# Mutating a nanobody against a MarR family regulator

The target was a DNA-binding MarR family transcriptional regulator from Actinomycetes.

Target sequence: MDPEAEIARFDPMTFAVRDLIGASQDLVVRMARAMQMNVTDMTAVHLLSEHGPMGAAELADRLGIRSASATVLVDRLEAAGHVERTPHPTDRRRVTLTATAGAQAHALAVWLPGLRLVDEVGRSLSPEEAVVVRAFLERLTAAMDRAGRPD

Starting nanobody, numbered sequentially rather than by an antibody scheme: QVQLVESGGGLVQAGGSLRLSCAASGLSSHTKALAWFRRAPGKEREFVAAIMRLFGFKYYADSVKGRFTISRDHAKNTVSLQMNSLRPEDTAVYYCAAQERYTDKTVTEPESYDYWGQGTRVTVSA

Co-folded model of the target and the binder:
């Protein structure tokens, strides 16, 4: 099937989801600027806040950057008081990284006004609508997690 | 399938400390929250502390603020509760809970949580 013809047959919801993803990406850029960080640095703090503690190699992999770049990033974030570095318990050449409570508080303060706007949208739904929308969002998230992965 | 197993309970004197641990398996990458609840003899289950996926934000019941610290180690798939300055009224069975699905309840409500551990007993003597 011709890719253009296939795309023309997609449910319009597919395009709405892509618009939402684009809006989210734009928001991330604005929030990083508000935090006086580049996007990669803010993303590192976010990953450590939600998935840490972790090692530098894992952080580098999640960020999609090389180990040398991750070291520079961690040095910068540690100097700014956003990340703590401690020796790995079993390998002295490795470190364990965590986001500081201050970094988490700063990120929340910057993001909170936008989160309130999103929360107001969700609260505008009837209970019945909310059940359907939550289920839809859960299924879409699972589909996106599967997409682009090898078996 | 999600399984939660608590450990670290025991007998401790007032003013002492304990660290509870919850080994969690089967959690999705989108687990919404992990929490500790407790049930004292003759009482209903009450919220103690939660850690949310969102920014790693932590909530505490007023009765434990400043004394208890919740933490999560993703590499070890554990959630922990450090309990300091323990009091006899902290005596309870402590339960680990996980929220895997969205709900219309808040993080402090037991109904938000899809999976529960069996509990670990903490006794604080005077």
């Amino acid at each position: 099937m011709d890719p253009e013809a296939e795309i023309a047959r997609f449910d319009p919801m597919t395009f709405a989801v892509r618009d939402l993803i684009g809006a989210s990406q734009d928001l991330v850029v604005r929030m990083a600027r508000a935090m006086q960080m580049n996007v990669t640095d803010m993303t590192a703090v976010h990953l450590l806040s939600e998935h840490g503690p972790m090692g530098a190699a894992e952080l580098a992999d999640r960020l999609g950057i090389r180990s040398a770049s991750a070291t520079v990033l961690v040095d910068r974030l540690e100097a700014a008081g956003h990340v703590e570095r401690t020796p790995h318990p079993t390998d002295r050449r490795r470190v364990t990284l965590t986001a500081t409570a201050g970094a988490q508080a700063h990120a929340l303060a910057v993001w909170l006004p936008g989160l309130r706007l999103v929360d107001e949208v969700g609260r505008s739904l009837s209970p019945e609508e909310a059940v359907v929308v939550r289920a839809f969002l859960e299924r879409l998230t699972a589909a996106m997690d599967r997409a682009g992965r090898p078996d | 399938q999600v399984q939660l197993v608590e450990s670290g309970g025991g007998l401790v004197q007032a003013g002492g400390s304990l660290r509870l641990s919850c080994a969690a398996s089967g959690l999705s990458s989108h687990t919404k929250a992990l929490a500790w609840f407790r049930r004292a003899p003759g009482k209903e289950r009450e919220f103690v502390a939660a850690i949310m996926r969102l920014f790693g934000f932590k909530y505490y019941a007023d009765s434990v603020k400043g004394r208890f610290t919740i933490s999560r180690d993703h590499a070890k798939n554990t959630v922990s509760l450090q309990m300091n300055s323990l009091r006899p009224e902290d005596t309870a069975v402590y339960y680990c809970a996980a929220q895997e699905r969205y709900t219309d309840k808040t993080v402090t409500e037991p109904e938000s949580y899809d999976y529960w551990g069996q509990g670990t007993r903490v006794t604080v003597s005077a």

All structures and outcomes described here are computed predictions, and none was measured in an experiment.

Round 1. F55I, in the binder's CDR2 loop, lowered predicted affinity. F55 had rested against A107, L108 and W111 on a target helix and made backbone hydrogen bonds to the target's E50 and Q104. The isoleucine variant could not be placed reliably, but a smaller, branched side chain probably covered this hydrophobic patch less well than a flat ring.

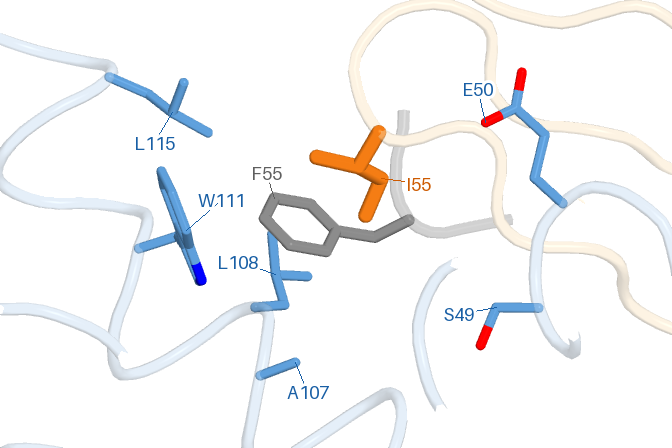
F55I, with the old side chain in gray, the new one in orange, and target residues including A107, L108 and W111 in blue. These views use one predicted model apiece and draw its polar contacts as dashes; only those that persist from model to model count as bonds in the text.

Round 2. D104Y, in CDR3, left predicted affinity about the same. The aspartate had only grazed the target's R134, whereas the tyrosine lay against it. Aromatic rings often pair well with arginine, but the added contact brought no clear benefit, and the starting design remained the baseline.

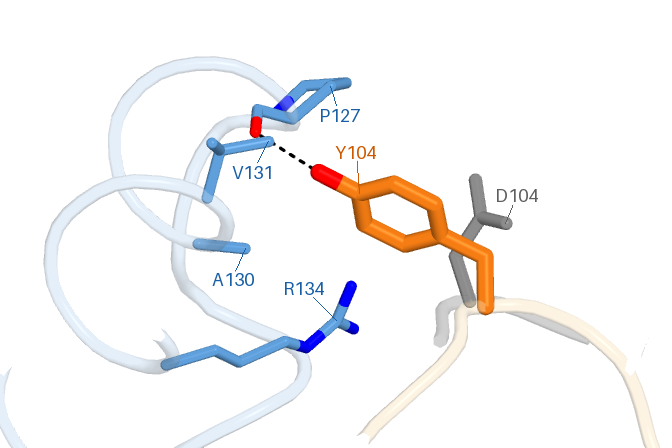
D104Y beside the target's P127, A130, V131 and R134.

Round 3. With F55Y/F57N in CDR2, the modelled interaction got much weaker. Both phenylalanines had touched the target's L108, and the variant had no dependable binding position. Bringing a hydroxyl and an amide to a hydrophobic surface may have been costly, although the two effects could not be separated.

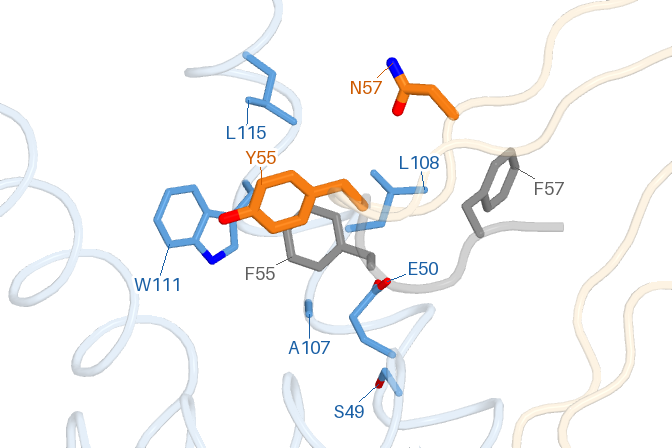
F55Y/F57N with target residues including A107, L108, W111 and L115.

Round 4. S29D, in CDR1, increased predicted affinity. The serine had made only glancing contact with the target's H51 and D145, while the aspartate formed a salt bridge with the target's R62. Elsewhere, the binder's R53 gained packing against the target's E50. The new pairing of opposite charges was the likeliest source of the gain, and this variant became the baseline.

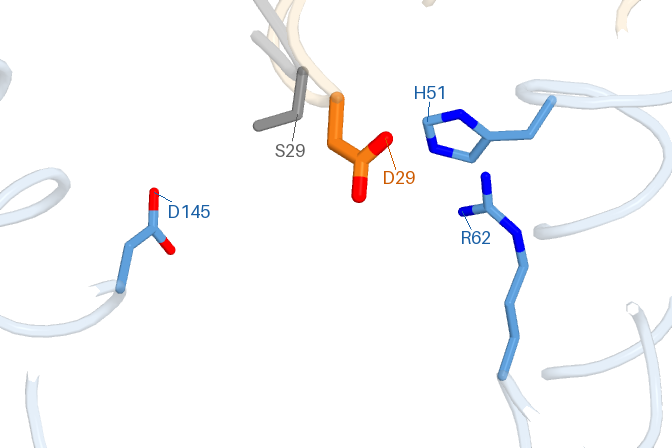
S29D among the target's H51, R62 and D145.

Round 5. F55E/G56E produced a large predicted loss. In the baseline, F55 sat against the target's H46, A107, L108 and W111, and G56 shared a backbone-to-backbone hydrogen bond with the target's S49. No trustworthy arrangement emerged for the variant. Two negative charges plausibly made a poor match for a mostly hydrophobic site next to the target's acidic E50.

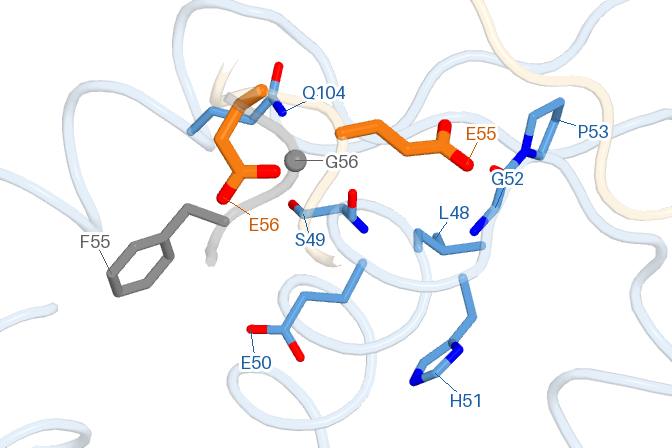
F55E/G56E overlaid on the baseline's pose, near target residues including S49, E50, H51 and Q104.

Round 6. The predicted effect of F57L was positive. The phenylalanine had packed against the target's L108, which the leucine hardly reached. Meanwhile, the binder's framework residue H74 gained a hydrogen bond to the target's T96, and F55 lost its backbone hydrogen bond to the target's Q104. Local contacts did not explain the gain, though a smaller side chain may have let the nanobody settle differently. L57 joined D29 in the baseline.

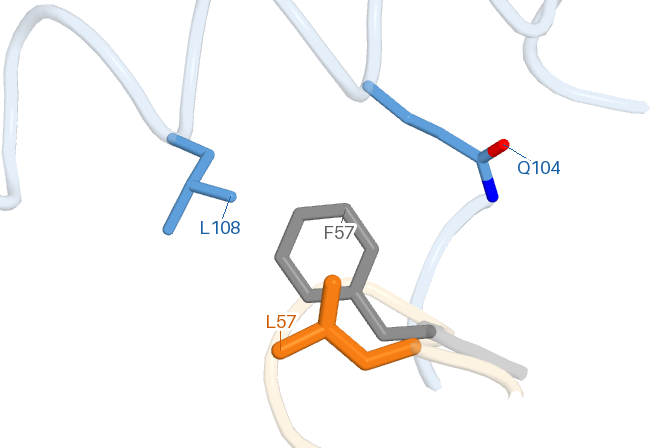
F57L next to the target's Q104 and L108.

Round 7. Predicted affinity decreased sharply with G56R/Y102F. In CDR3, F102 kept the tyrosine's contacts with the target's R134 and E138. In CDR2, where glycine had scarcely met the target, R56 pressed against the target's S49 and Q104 and hydrogen bonded to its backbone at S49 and G52. However, the binder's framework residue R72 lost its own bonds to that stretch of backbone, and F55 lost its backbone bond to the target's E50. The new arginine may have displaced useful interactions, but neither mutation was tried alone.

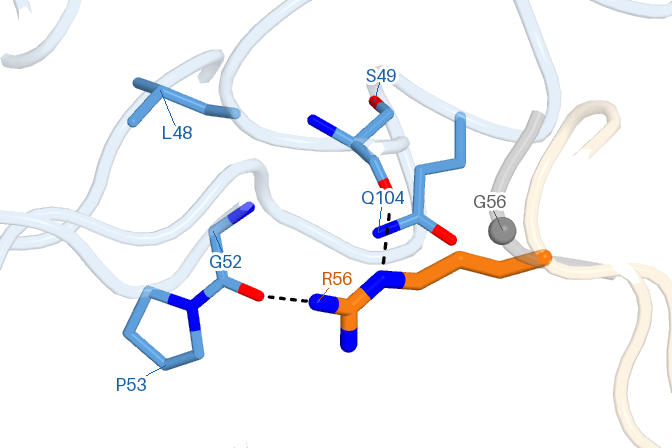
G56R with the target's L48, S49, G52, P53 and Q104.

Round 8. L54I made no appreciable difference to predicted affinity. Both side chains at this CDR2 position only brushed the target's E50, so exchanging one hydrophobic shape for another presumably had little to disturb. The baseline kept L54.

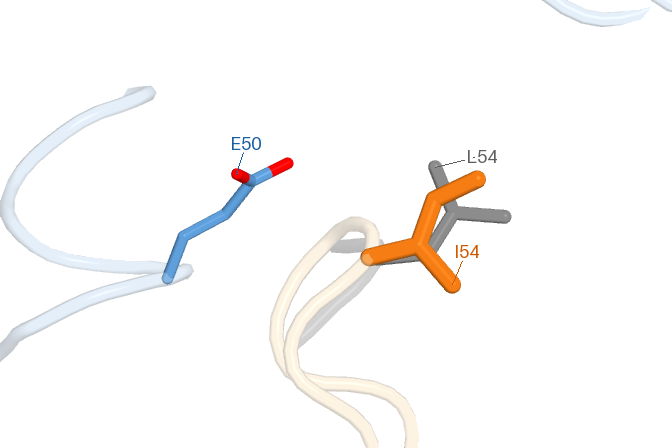
L54I beside the target's E50.

Round 9. L57V/Y102L made the modelled interaction stronger. V57, like the leucine before it, only skimmed the target's L108. L102 preserved the packing against the target's R134 and E138, along with the backbone hydrogen bond to E138, so these contacts did not require an aromatic ring. The binder's D29 also gained packing against the target's H51. These small changes did not reveal which mutation mattered, and both were carried into the baseline.

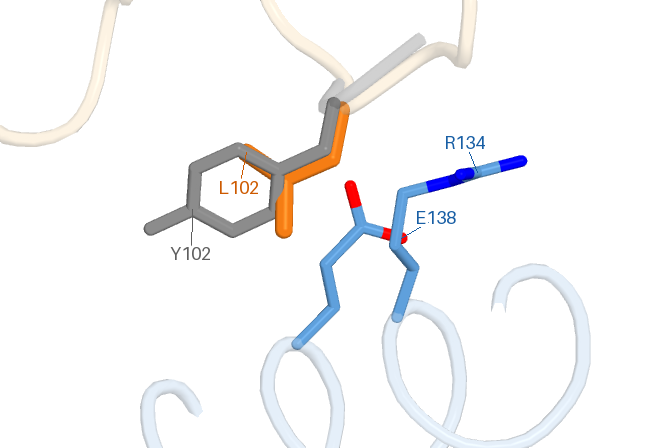
Y102L with the target's R134 and E138.

Round 10. Predicted affinity was far lower with D29L/R53K. L29 gave up the salt bridge to the target's R62 and most of the contact with its H51. In CDR2, R53 had lain against both E50 and H51 of the target, whereas lysine kept only E50. The binder's framework also lost the R72 hydrogen bond to the target's S49 backbone and the H74 contact with its P89. Losing the charge pair and loosening the fit around H51 probably both contributed.

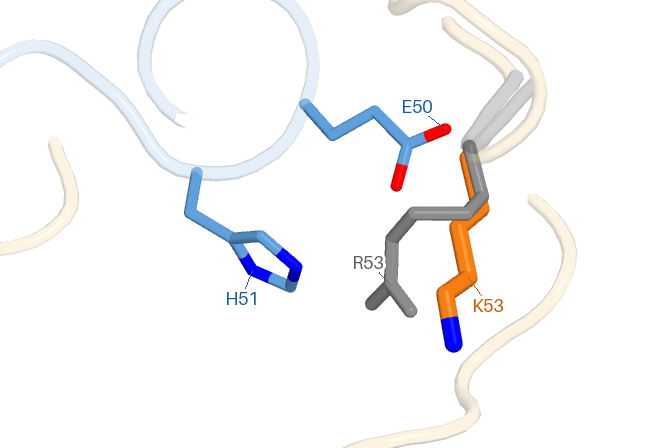
R53K beside the target's E50 and H51.

Round 11. D29Q/F55L had a strongly negative predicted effect. Q29 exchanged the contacts with the target's R62 and H51 for a hydrogen bond to its D145. L55 still met the target's H46, A107 and L108 and kept the backbone bond to E50, but no longer reached W111 or L115. The binder's R72 also lost its bond to the target's G52 backbone. Leucine appeared too small to span the patch that phenylalanine had covered, though this round alone could not divide the loss between the mutations.

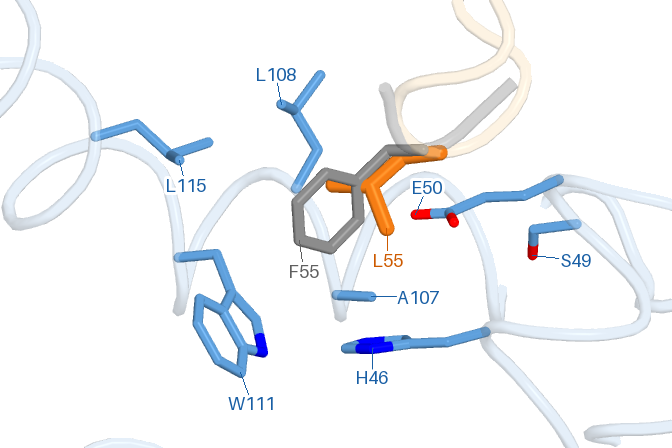
F55L with target residues including H46, A107, L108, W111 and L115.

Round 12. The modelled interaction got weaker with D29S/R53K. Returning to serine removed the salt bridge to the target's R62 and left little contact with its H51, while K53 only grazed the target's E50 and H51. In the binder's framework, R72 lost its bonds to the target's S49 and G52 backbone, and H74 came away from its P89. As in round 10, lysine kept arginine's charge without reproducing its packing, but its cost could not be separated from the change at position 29.

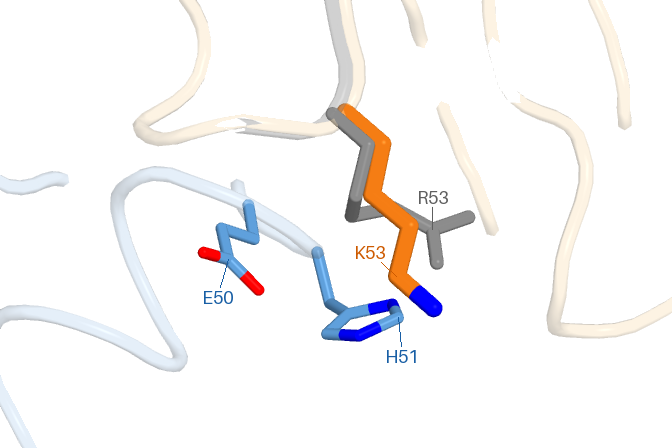
R53K, from D29S/R53K, with the target's E50 and H51.

Round 13. D29Q on its own decreased predicted affinity. The glutamine again hydrogen bonded to the target's D145 in place of the salt bridge to R62 and the packing against H51. A neutral hydrogen bond apparently did not make up for those contacts. The loss was smaller than in round 11, which suggested that F55L had done additional harm there.

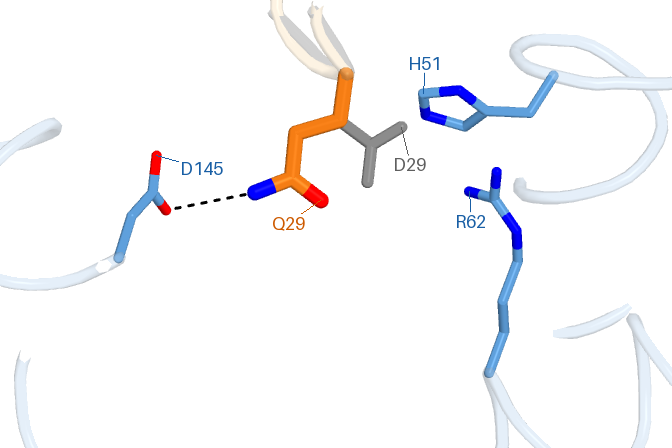
D29Q among the target's H51, R62 and D145.

Round 14. F55Q led to a large predicted loss. The baseline's ring had touched the target's H46, A107, L108, W111 and L115, and the glutamine variant could not be positioned with confidence. A flexible, polar side chain was probably a poor substitute on this largely nonpolar surface.

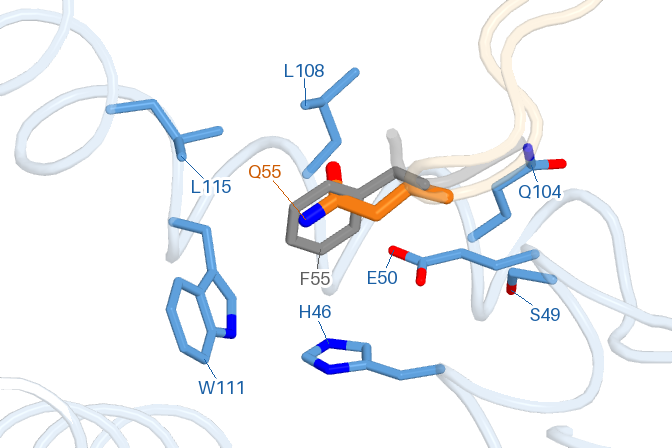
F55Q overlaid on the baseline's pose, with target residues including H46, L108, W111 and L115.

Round 15. With F55N, predicted affinity was much lower. Asparagine is short and polar, so it likely could neither span the target patch that F55 had covered nor offset the cost of shedding water there. The variant's placement was too uncertain to assign new contacts, and the baseline stayed as it was.

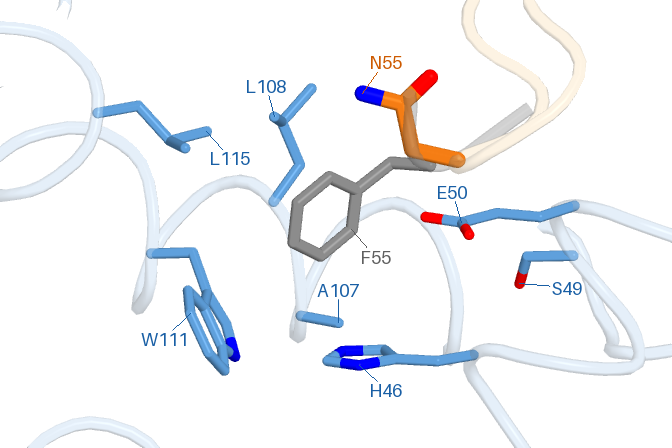
F55N overlaid on the baseline's pose, with target residues including H46, A107, L108 and W111.

The best design overall came from round 9 and carried S29D/F57V/Y102L relative to the start. Its predicted affinity was far higher than the starting nanobody's, and its interface was modelled with moderate confidence.

Final sequence: QVQLVESGGGLVQAGGSLRLSCAASGLSDHTKALAWFRRAPGKEREFVAAIMRLFGVKYYADSVKGRFTISRDHAKNTVSLQMNSLRPEDTAVYYCAAQERLTDKTVTEPESYDYWGQGTRVTVSA

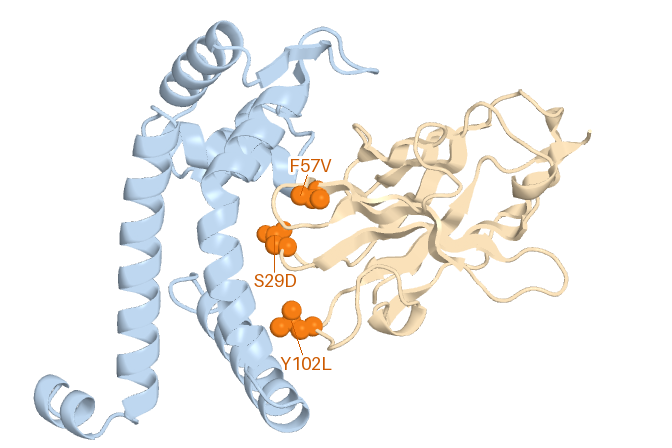
The final complex, with the target in pale blue, the binder in pale orange and the side chains that differ from the start as orange spheres.

Against this target, the predictions favored phenylalanine at binder position 55, covering the patch formed by the target's H46, A107, L108, W111 and L115. Every variant that replaced it, whether with an aliphatic, polar or charged residue or with tyrosine, had lower predicted affinity, although several carried a second mutation. They also favored aspartate at binder position 29, where a negative charge could pair with the target's R62. Arginine remained the safer choice at binder position 53, against the target's E50 and H51, though lysine was never tried alone.

Smaller hydrophobic side chains suited two other binder positions. Leucine was preferred to phenylalanine at 57, and valine there was favored together with leucine at 102, against the target's R134 and E138. The mutations at binder positions 54 and 104 made little difference. The rest of the modelled interface came from binder residues that were never varied: H30 against the target's T141 and D145, R101 paired with its E138, R72 bonded to its S49 and G52 backbone, and H74 against its P89 and T96.

The predictions argued against giving up the ring at binder position 55 or the charge at 29. More tentatively, they argued against replacing G56 with a bulky, charged residue, since both double mutants that did so showed large predicted losses. Adding a contact was not enough for a predicted gain, especially when existing ones were lost in exchange.